# Mutating a minibinder against a PqqD family protein

The target is a PqqD family protein from Actinomycetes: MNIADETYIRALNLTVRRGEDGGLLLETYFGRYTLNRDARQVWQFIDGHRPVHVVAELVAEARGEDHDAVHGPVEELCERLAELGLLERA

The starting minibinder is: MIELEEFPLEVIIYFRESRELVEYSKRLRERLKGRARLELTLSAFGNEYNLKITFEPEEAEEVKREIRELLEEFRREVREREEEESQ

The predicted pose of the binder on its target:
């Protein structure tokens, strides 16, 4: 499956709070999930209208980093978040 | 290497990759059926993938035993998967 072409939206039944060290704390009926500061950066570009490769490009621009180095980590995070039900297909 | 630290009222498991963290966590949640609280730590651009399990004192012995048993099963499955992929 090509995650880069998927468009995700944040799940509707999440409680989202600021976490320690600039990350996020996500809470659901099923559990708690802590995103580090860099994962929060990815999370904040996910708006229901951007395929993952666009999210990755925005993250790379925001970080001032090589675009080729950013796509893999962003895709992996999005895939895991979807598997956990924290992201849904738009 | 999947590593485990035990404390009186919590256990922390450190995973090598996010897929292992998610797979193990789903299985453990089903096995424990609410006897413990699970908190997953996910990272981007790093390698911090942790599961923290907390529980009440009266549950501690049983929960810790179940964590250890499932972790041994999980480690065997991971090794077998890696061996098959290497052939």
């Amino acid at each position: 499956m090509n995650i880069a072409d998927e468009t995700y939206i944040r799940a509707l039944n999440l409680t989202v709070r600021r976490g320690e060290d600039g990350g996020l704390l996500l809470e659901t009926y099923f559990g708690r999930y802590t995103l580090n500061r860099d994962a929060r950066q990815v999370w904040q570009f996910i708006d229901g209208h951007r395929p993952v490769h666009v999210v990755a490009e925005l993250v790379a621009e925001a970080r001032g980093e090589d675009h080729d180095a950013v796509h893999g980590p962003v895709e992996e995070l999005c895939e895991r978040l979807a598997e956990l039900g924290l992201l849904e297909r738009a | 290497m999947i590593e485990l630290e035990e404390f009186p009222l919590e256990v922390i498991i450190y995973f090598r990759e996010s897929r292992e963290l998610v797979e193990y966590s789903k299985r453990l949640r089903e096995r424990l059926k609410g006897r413990a609280r699970l908190e997953l730590t996910l990272s981007a651009f790093g390698n911090e993938y942790n599961l923290k399990i907390t529980f009440e004192p009266e549950e501690a012995e049983e929960v810790k035993r179940e964590i250890r048993e499932l972790l041994e099963e999980f480690r065997r499955e991971v090794r077998e998967r890696e061996e098959e992929e290497s052939q």

Every structure and binding outcome described here is a computed prediction, with no laboratory measurement behind it.

## The pairing strand and its neighbours

The first mutant combines L40E and L42W. Both leucines sit on the binder's third strand, which pairs with a target strand through backbone hydrogen bonds. L40 rests against target Y33 and L84, and L42 against target L35. The pair is predicted to be severely damaging. The strands still pair, but E40 loses target L84, and W42 lies against target R80 and L84 instead of L35. A charge in a nonpolar patch and an oversized ring could each be responsible.

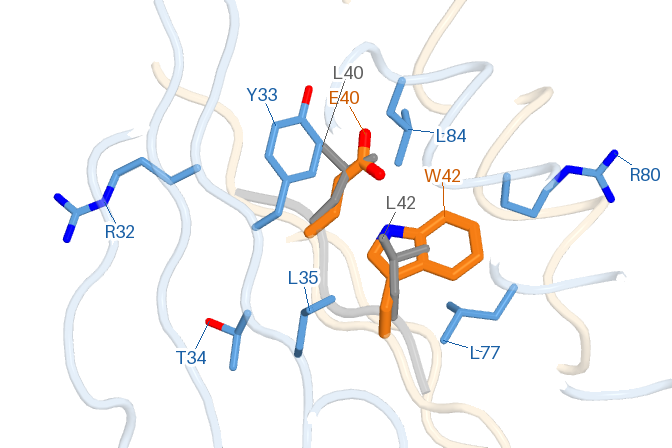
Binder mutations L40E and L42W near target Y33, L35, R80 and L84, with old side chains in gray, new ones in orange and target residues in blue. Dashes in these pictures mark polar contacts in a single prediction; the text counts only contacts that most of the models share.

Back on the starting sequence, S18D comes with F45V. Binder S18, in the first helix, hydrogen bonds to target E76 and touches R80, while F45, in the loop after the pairing strand, spreads over target D38, V59, R63, V70 and P73. The prediction is heavily damaging, and no reliable bound arrangement emerges. Plausibly, aspartate is repelled by target E76, and valine cannot cover the surface the ring did.

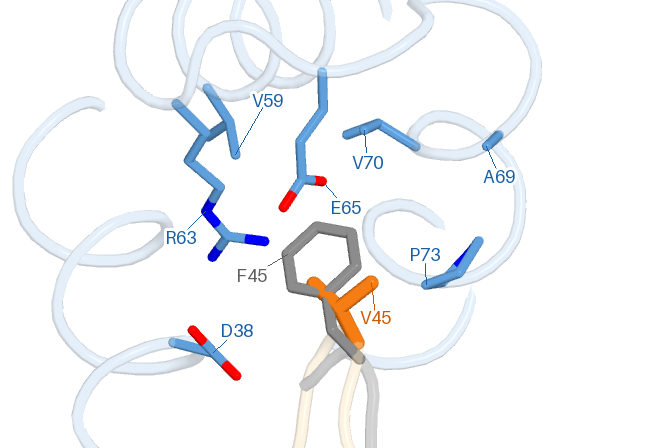
Binder mutation F45V among target D38, V59, R63, V70 and P73.

R37F and L40K both alter the pairing strand, where binder R37 sits near the like charge of target R32, and L40 meets target Y33 and L84. Together they are predicted to be very damaging. F37 settles against target R32 and K40 keeps the leucine's partners, though binder K26 loses its hydrogen bond to the backbone of target E83. These contacts hardly explain so large an effect; the cost of partly burying a lysine might.

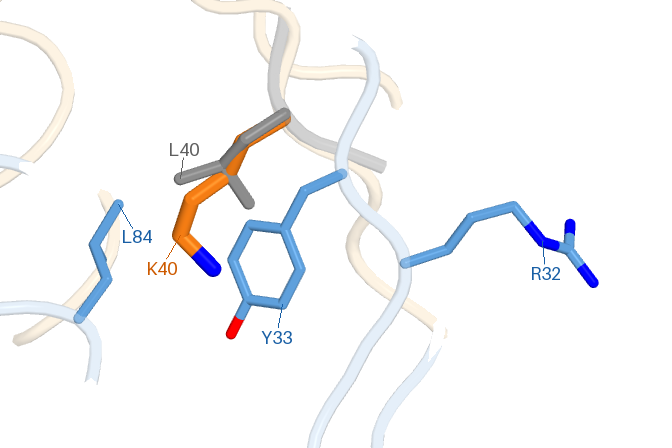
Binder mutation L40K beside target R32, Y33 and L84.

In the binder's first helix, S18Y replaces the serine that contacts target E76 and R80, and R29L replaces an arginine that grazes target F30 and Y33. This mutant is predicted to be strongly damaging. Y18 stays against target R80 but bonds to E83 instead of E76. Binder Y49 gains a bond to target R80, while L40 loses target L84 and both K26 and A44 lose hydrogen bonds. Such scattered changes suggest that the binder sits differently.

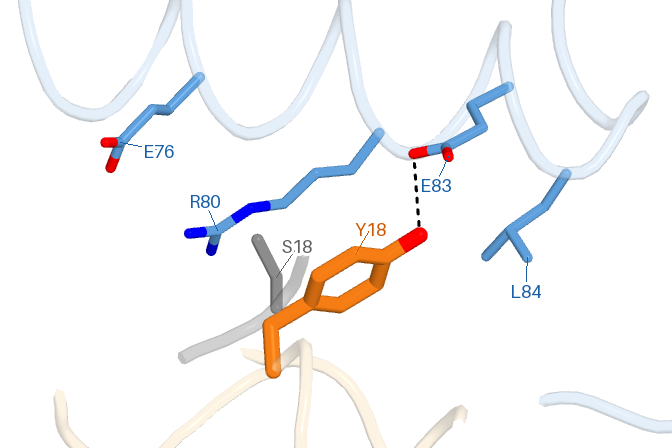
Binder mutation S18Y with target E76, R80, E83 and L84.

## The loop after the strand

A44G and F45N change adjacent binder loop residues. A44 touches target D38 and A39 and bonds through its backbone to target N36, while F45 covers the patch around target R63 and P73. The combination comes out as severely damaging in the prediction. G44 keeps only the backbone bond, and N45 reaches only target D38, with which it forms a hydrogen bond. That polar contact is probably poor compensation for the nonpolar surface lost.

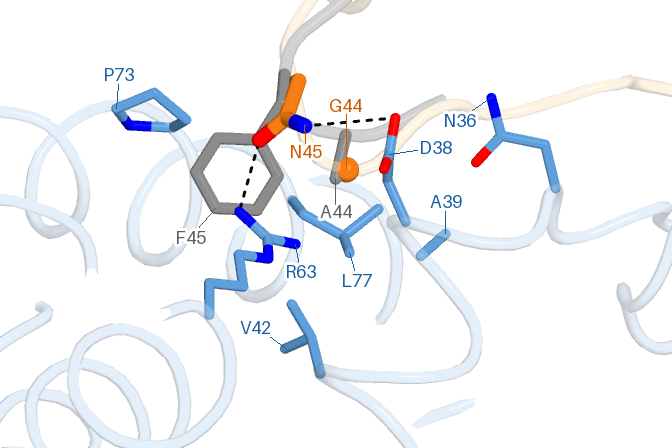
Binder mutations A44G and F45N near target N36, D38, A39, R63 and P73.

S43W and A44K act on the same loop, where binder S43 leans on target N36 and A44 on target D38 and A39. They are predicted to be highly damaging. The complex cannot be modelled with confidence, so there are no new contacts to read. Crowding by the tryptophan and burial of the lysine's charge are both possible causes.

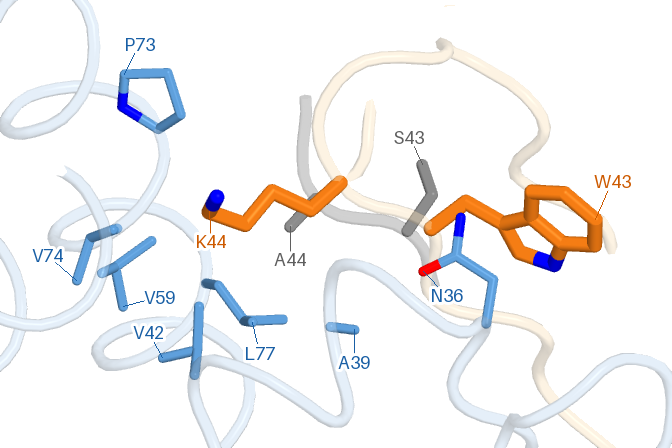
Binder mutations S43W and A44K with target N36, A39, V42 and P73.

The next mutant carries A44L, at the alanine facing target D38 and A39, and E59K, at a position in the binder's second helix with no lasting target contact. It is predicted to be advantageous and becomes the parent sequence. L44 touches target D38 and extends to V42, P73 and V74, while binder F45 gives up target V59 and V70. Leucine reaching into this hydrophobic patch is an attractive explanation, but its effect cannot be separated from that of E59K.

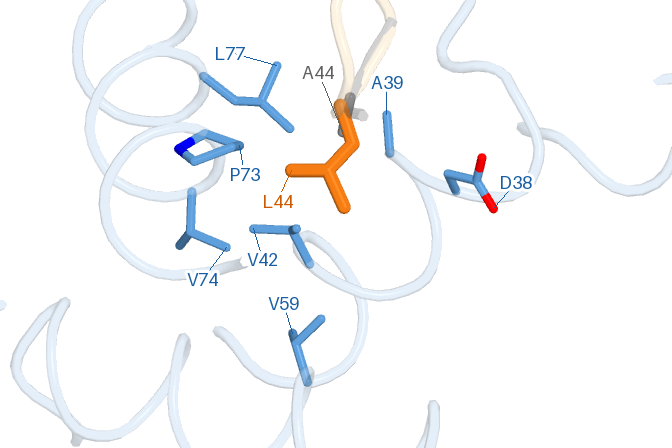
Binder mutation A44L among target D38, V42, P73 and V74.

## Along the strand and the first helix

On this new parent, E39K is paired with E48M. Binder E39 lies against target R32 and hydrogen bonds to target T34, whereas E48, in the loop, only brushes target N36. The predicted effect is damaging. K39 stays beside target R32 but loses the bond to T34, and M48 makes no persistent contact. Placing a positive charge next to an arginine is a likely penalty.

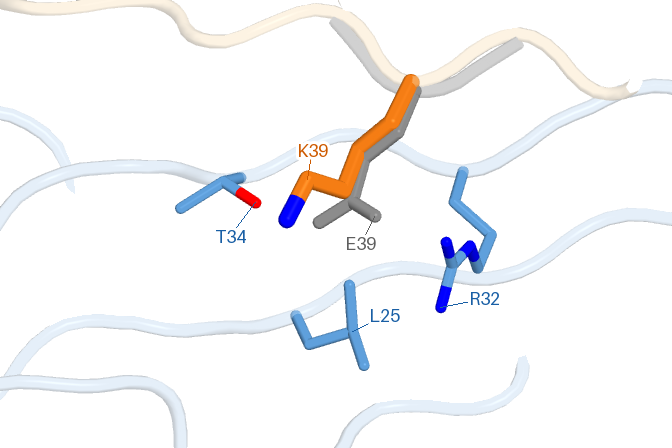
Binder mutation E39K beside target R32 and T34.

L40A shortens the binder leucine that meets target Y33 and L84, and E48R reverses the charge of the glutamate skimming target N36. This pair is predicted to be severely damaging. A40 preserves the strand pairing and the contact with target Y33 but falls short of L84, and R48 finds no steady partner. Every replacement of binder L40 has had a companion mutation, but together they suggest that the site needs a sizeable nonpolar side chain.

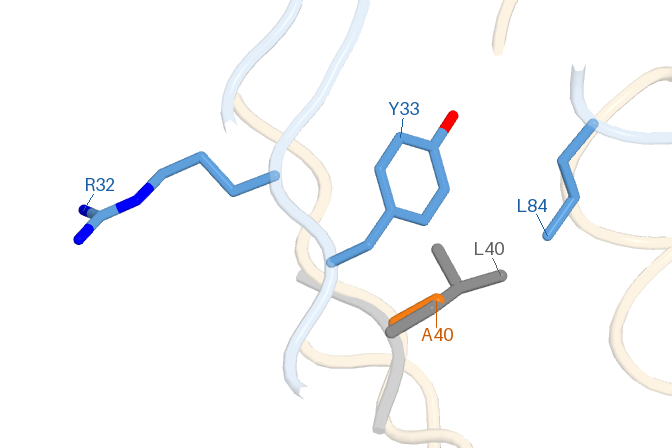
Binder mutation L40A with target R32, Y33 and L84.

R29F and Y49H follow. In the parent sequence, binder R29 hydrogen bonds to the backbone of target F30, and Y49, on the fourth strand, has no stable contact with the target. The mutant is predicted to be damaging. F29 only grazes target F30, and binder F45 loses target D38. A phenyl ring cannot replace arginine's hydrogen bond, which may contribute, although Y49H could also affect the binder's own fold.

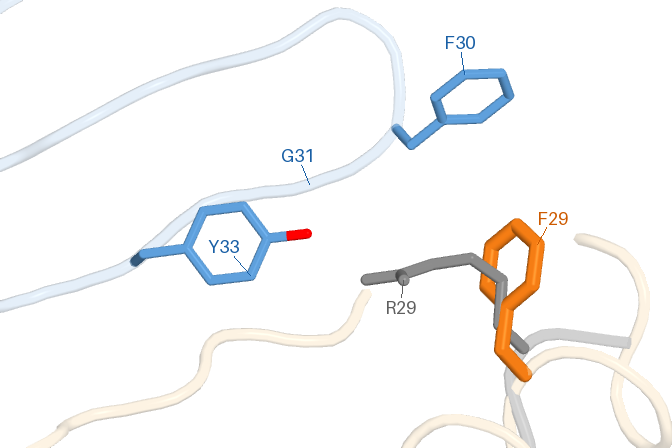
Binder mutation R29F near target F30, G31 and Y33.

R27L changes a residue of the binder's first helix that has no regular target partner, and T41S trims a strand threonine resting on target T34. The prediction is advantageous, and both mutations join the parent sequence. L27 also stays out of the interface, while S41 hydrogen bonds to target T34. The smaller side chain may position its hydroxyl more freely, or the leucine may help within the binder itself.

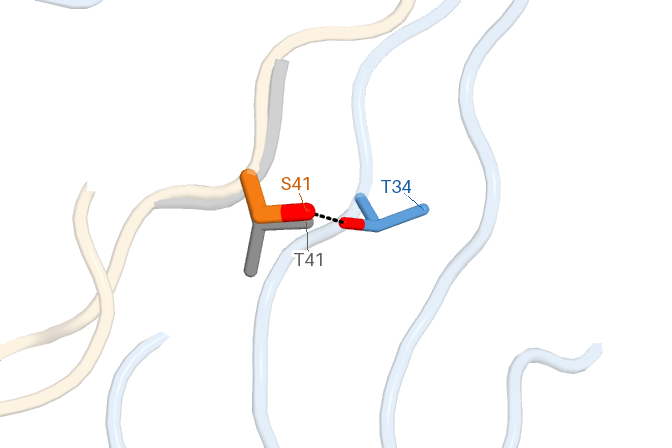
Binder mutation T41S next to target T34.

K26L removes the binder lysine that bonds to the backbone of target E83, and S43P replaces a loop serine now only lightly touching target N36, A39 and L77. This mutant is predicted to be advantageous, so both mutations are carried forward. The new side chains make only glancing contacts, L26 with target E83 and L84, and P43 with target N36 and A39.

More happens around them. Binder L44 gains a backbone bond to target N36 and contact with A39. Binder L42 gains target Y33 but loses its backbone bond to N36, and binder R29 loses its bond to target F30. Proline restricts the backbone and may hold the loop in a useful shape, though K26L could share the credit.

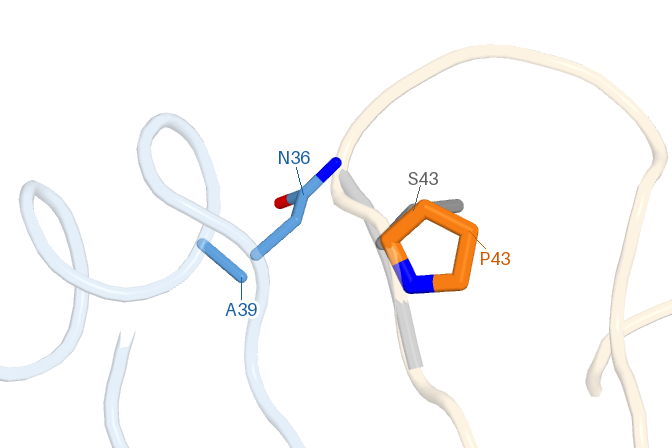
Binder mutation S43P beside target N36 and A39.

## Polar edges and hydrophobic patches

R37Q and E39Q neutralize two binder strand residues by target R32: an arginine close to its charge and a glutamate lying against it. They are predicted to be tolerated, with essentially no change, and the parent sequence stays. Q37 lightly touches target F30, G31 and R32, and Q39 contacts target R32 and T34. Removing a repulsion and an attraction together may simply cancel out.

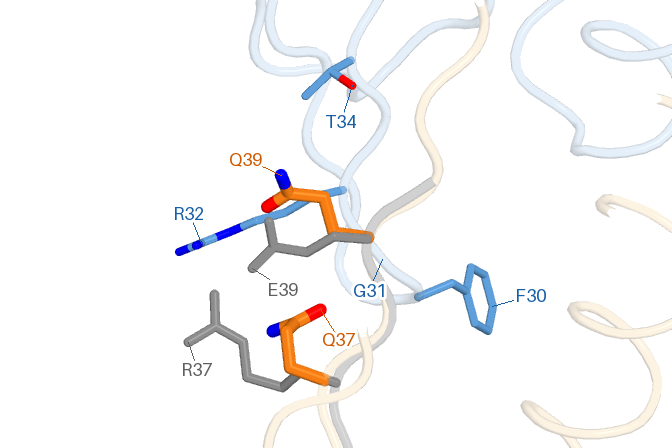
Binder mutations R37Q and E39Q with target F30, G31, R32 and T34.

L44A restores the original alanine where binder L44 now contacts target D38, A39, V42, P73, V74 and L77. With it comes E48R, at a position currently free of the target. In the prediction the pair is tolerated, neither gaining nor losing ground, and it is not kept. A44 retains target D38 and A39 and the backbone bond to N36, while binder L42 picks up target L84. The leucine's reach therefore looks dispensable in this background, perhaps because the loop now contains proline. The result also points toward L40A as the problem in the earlier mutant containing E48R.

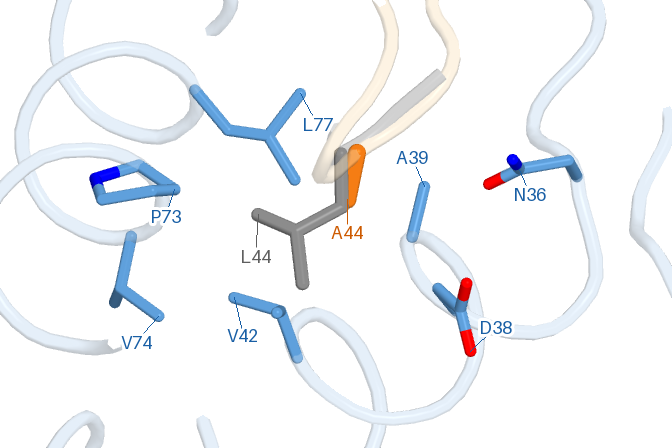
Binder mutation L44A among target N36, D38, A39, V42, P73, V74 and L77.

S18P replaces the binder serine that bonds to target E76 and touches R80, while L42F enlarges the leucine against target Y33 and L35. This mutant is predicted to be tolerated, about level with the parent sequence, which is retained. P18 touches target E76 and R80 without the hydrogen bond. F42 contacts target L35, L77, L81 and L84 and recovers the backbone bond to N36. Its broader hydrophobic contact may offset the lost serine bond, or both mutations may be nearly neutral.

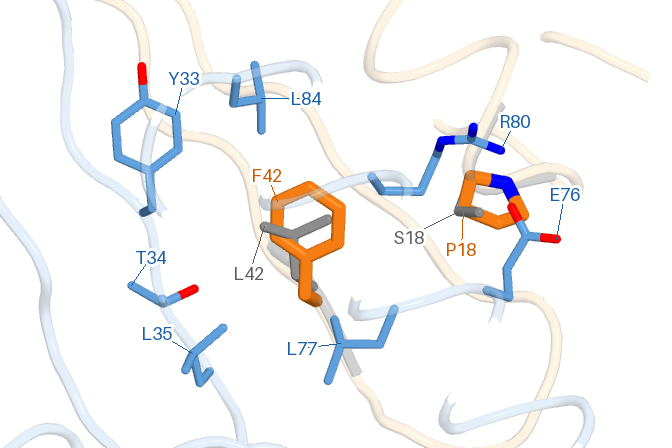
Binder mutations S18P and L42F near target L35, E76, L77, R80 and L84.

S18N changes that same serine by target E76 and R80, this time alongside L38M, at a binder residue whose backbone pairs with target R32. Here the prediction is damaging. M38 keeps the pairing, and N18 keeps target R80 but loses the bond to E76. Target E76 instead forms a backbone hydrogen bond with binder R19 and lies close to binder E17. Since the proline mutant manages without the serine's bond, the approach of two acidic groups may matter more, though methionine could also contribute.

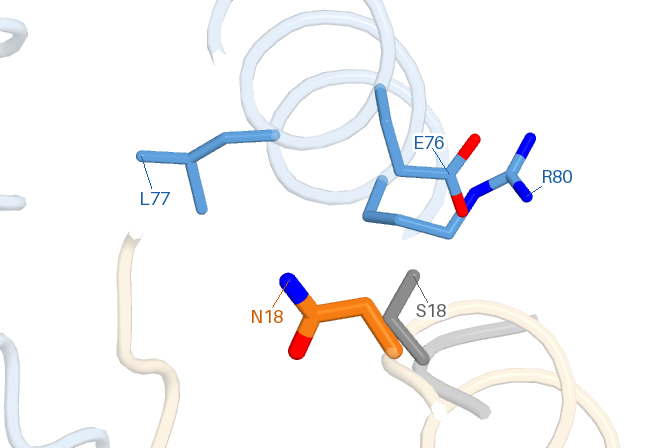
Binder mutation S18N with target E76, L77 and R80.

E39D shortens the binder glutamate lying against target R32, and S41I replaces a serine that in this parent only skims target T34. The two are predicted to be damaging. D39 forms a salt bridge with target R32, and I41 rests against target T34. Both look favorable, so the contacts do not account for the outcome.

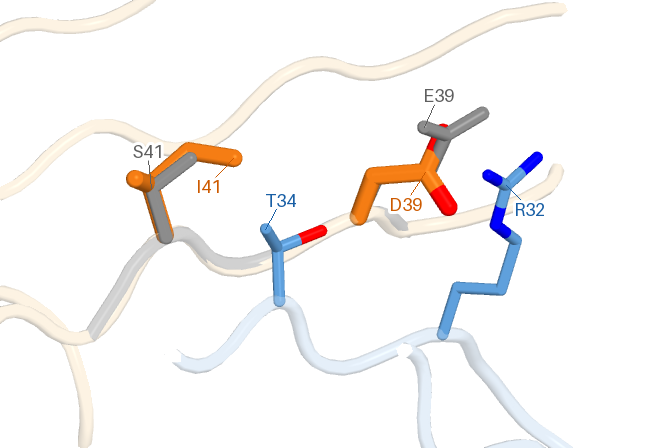
Binder mutations E39D and S41I beside target R32 and T34.

V22D and L44K introduce charges at two binder sites: V22, in the first helix against target R80 and L84, and L44, in the patch lined by target V42, P73, V74 and L77. The mutant is predicted to be severely damaging, and no dependable model of the complex results. Both charges would probably have to shed water against nonpolar surface. The other mutant with K44 ends the same way, although neither isolates the lysine.

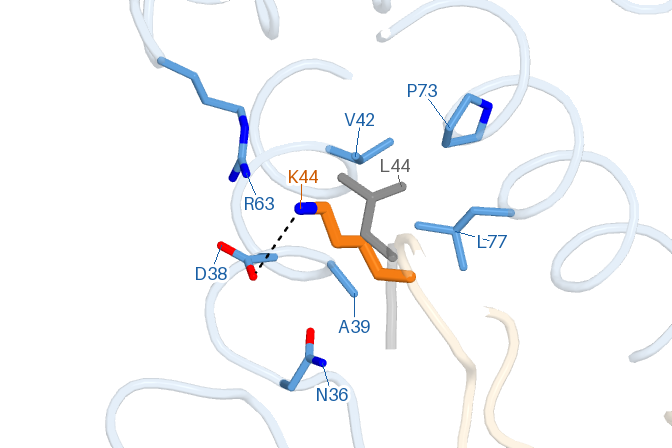
Binder mutation L44K among target D38, A39, V42, P73 and L77.

## The whole interface

The best design carries K26L, R27L, T41S, S43P, A44L and E59K, a set predicted to be strongly advantageous over the start. Its sequence is: MIELEEFPLEVIIYFRESRELVEYSLLLRERLKGRARLELSLPLFGNEYNLKITFEPEKAEEVKREIRELLEEFRREVREREEEESQ

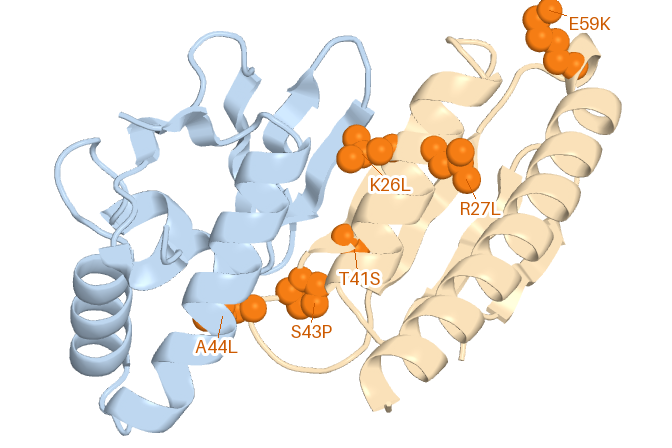
The final complex, with the target in pale blue, the binder in pale orange and side chains that differ from the start as orange spheres.

The predictions favor a binder that pairs a strand, through positions 38, 40 and 42, with the backbone of target R32 and T34, and covers the neighbouring hydrophobic surface. Binder position 40 does best with leucine against target Y33 and L84. Position 42 accepts leucine or phenylalanine against target L35, whereas the mutant with tryptophan fares badly. From the binder's first helix, V22 covers target R80 and L84, a compact uncharged residue at 18 suits target E76, and arginine is preferred at 29, by target F30.

In the binder's loop, the predictions favor phenylalanine at 45 against target R63 and P73, leucine or alanine at 44, and possibly proline at 43. On the strand's polar face, they favor glutamate at 39, or glutamine when 37 is also glutamine, and a small hydroxyl side chain at 41. They disfavor charges at binder positions 22, 40 and 44, lysine or aspartate at 39, and smaller side chains at 40 and 45. Because the mutations all come in pairs, each preference for a single residue remains an inference.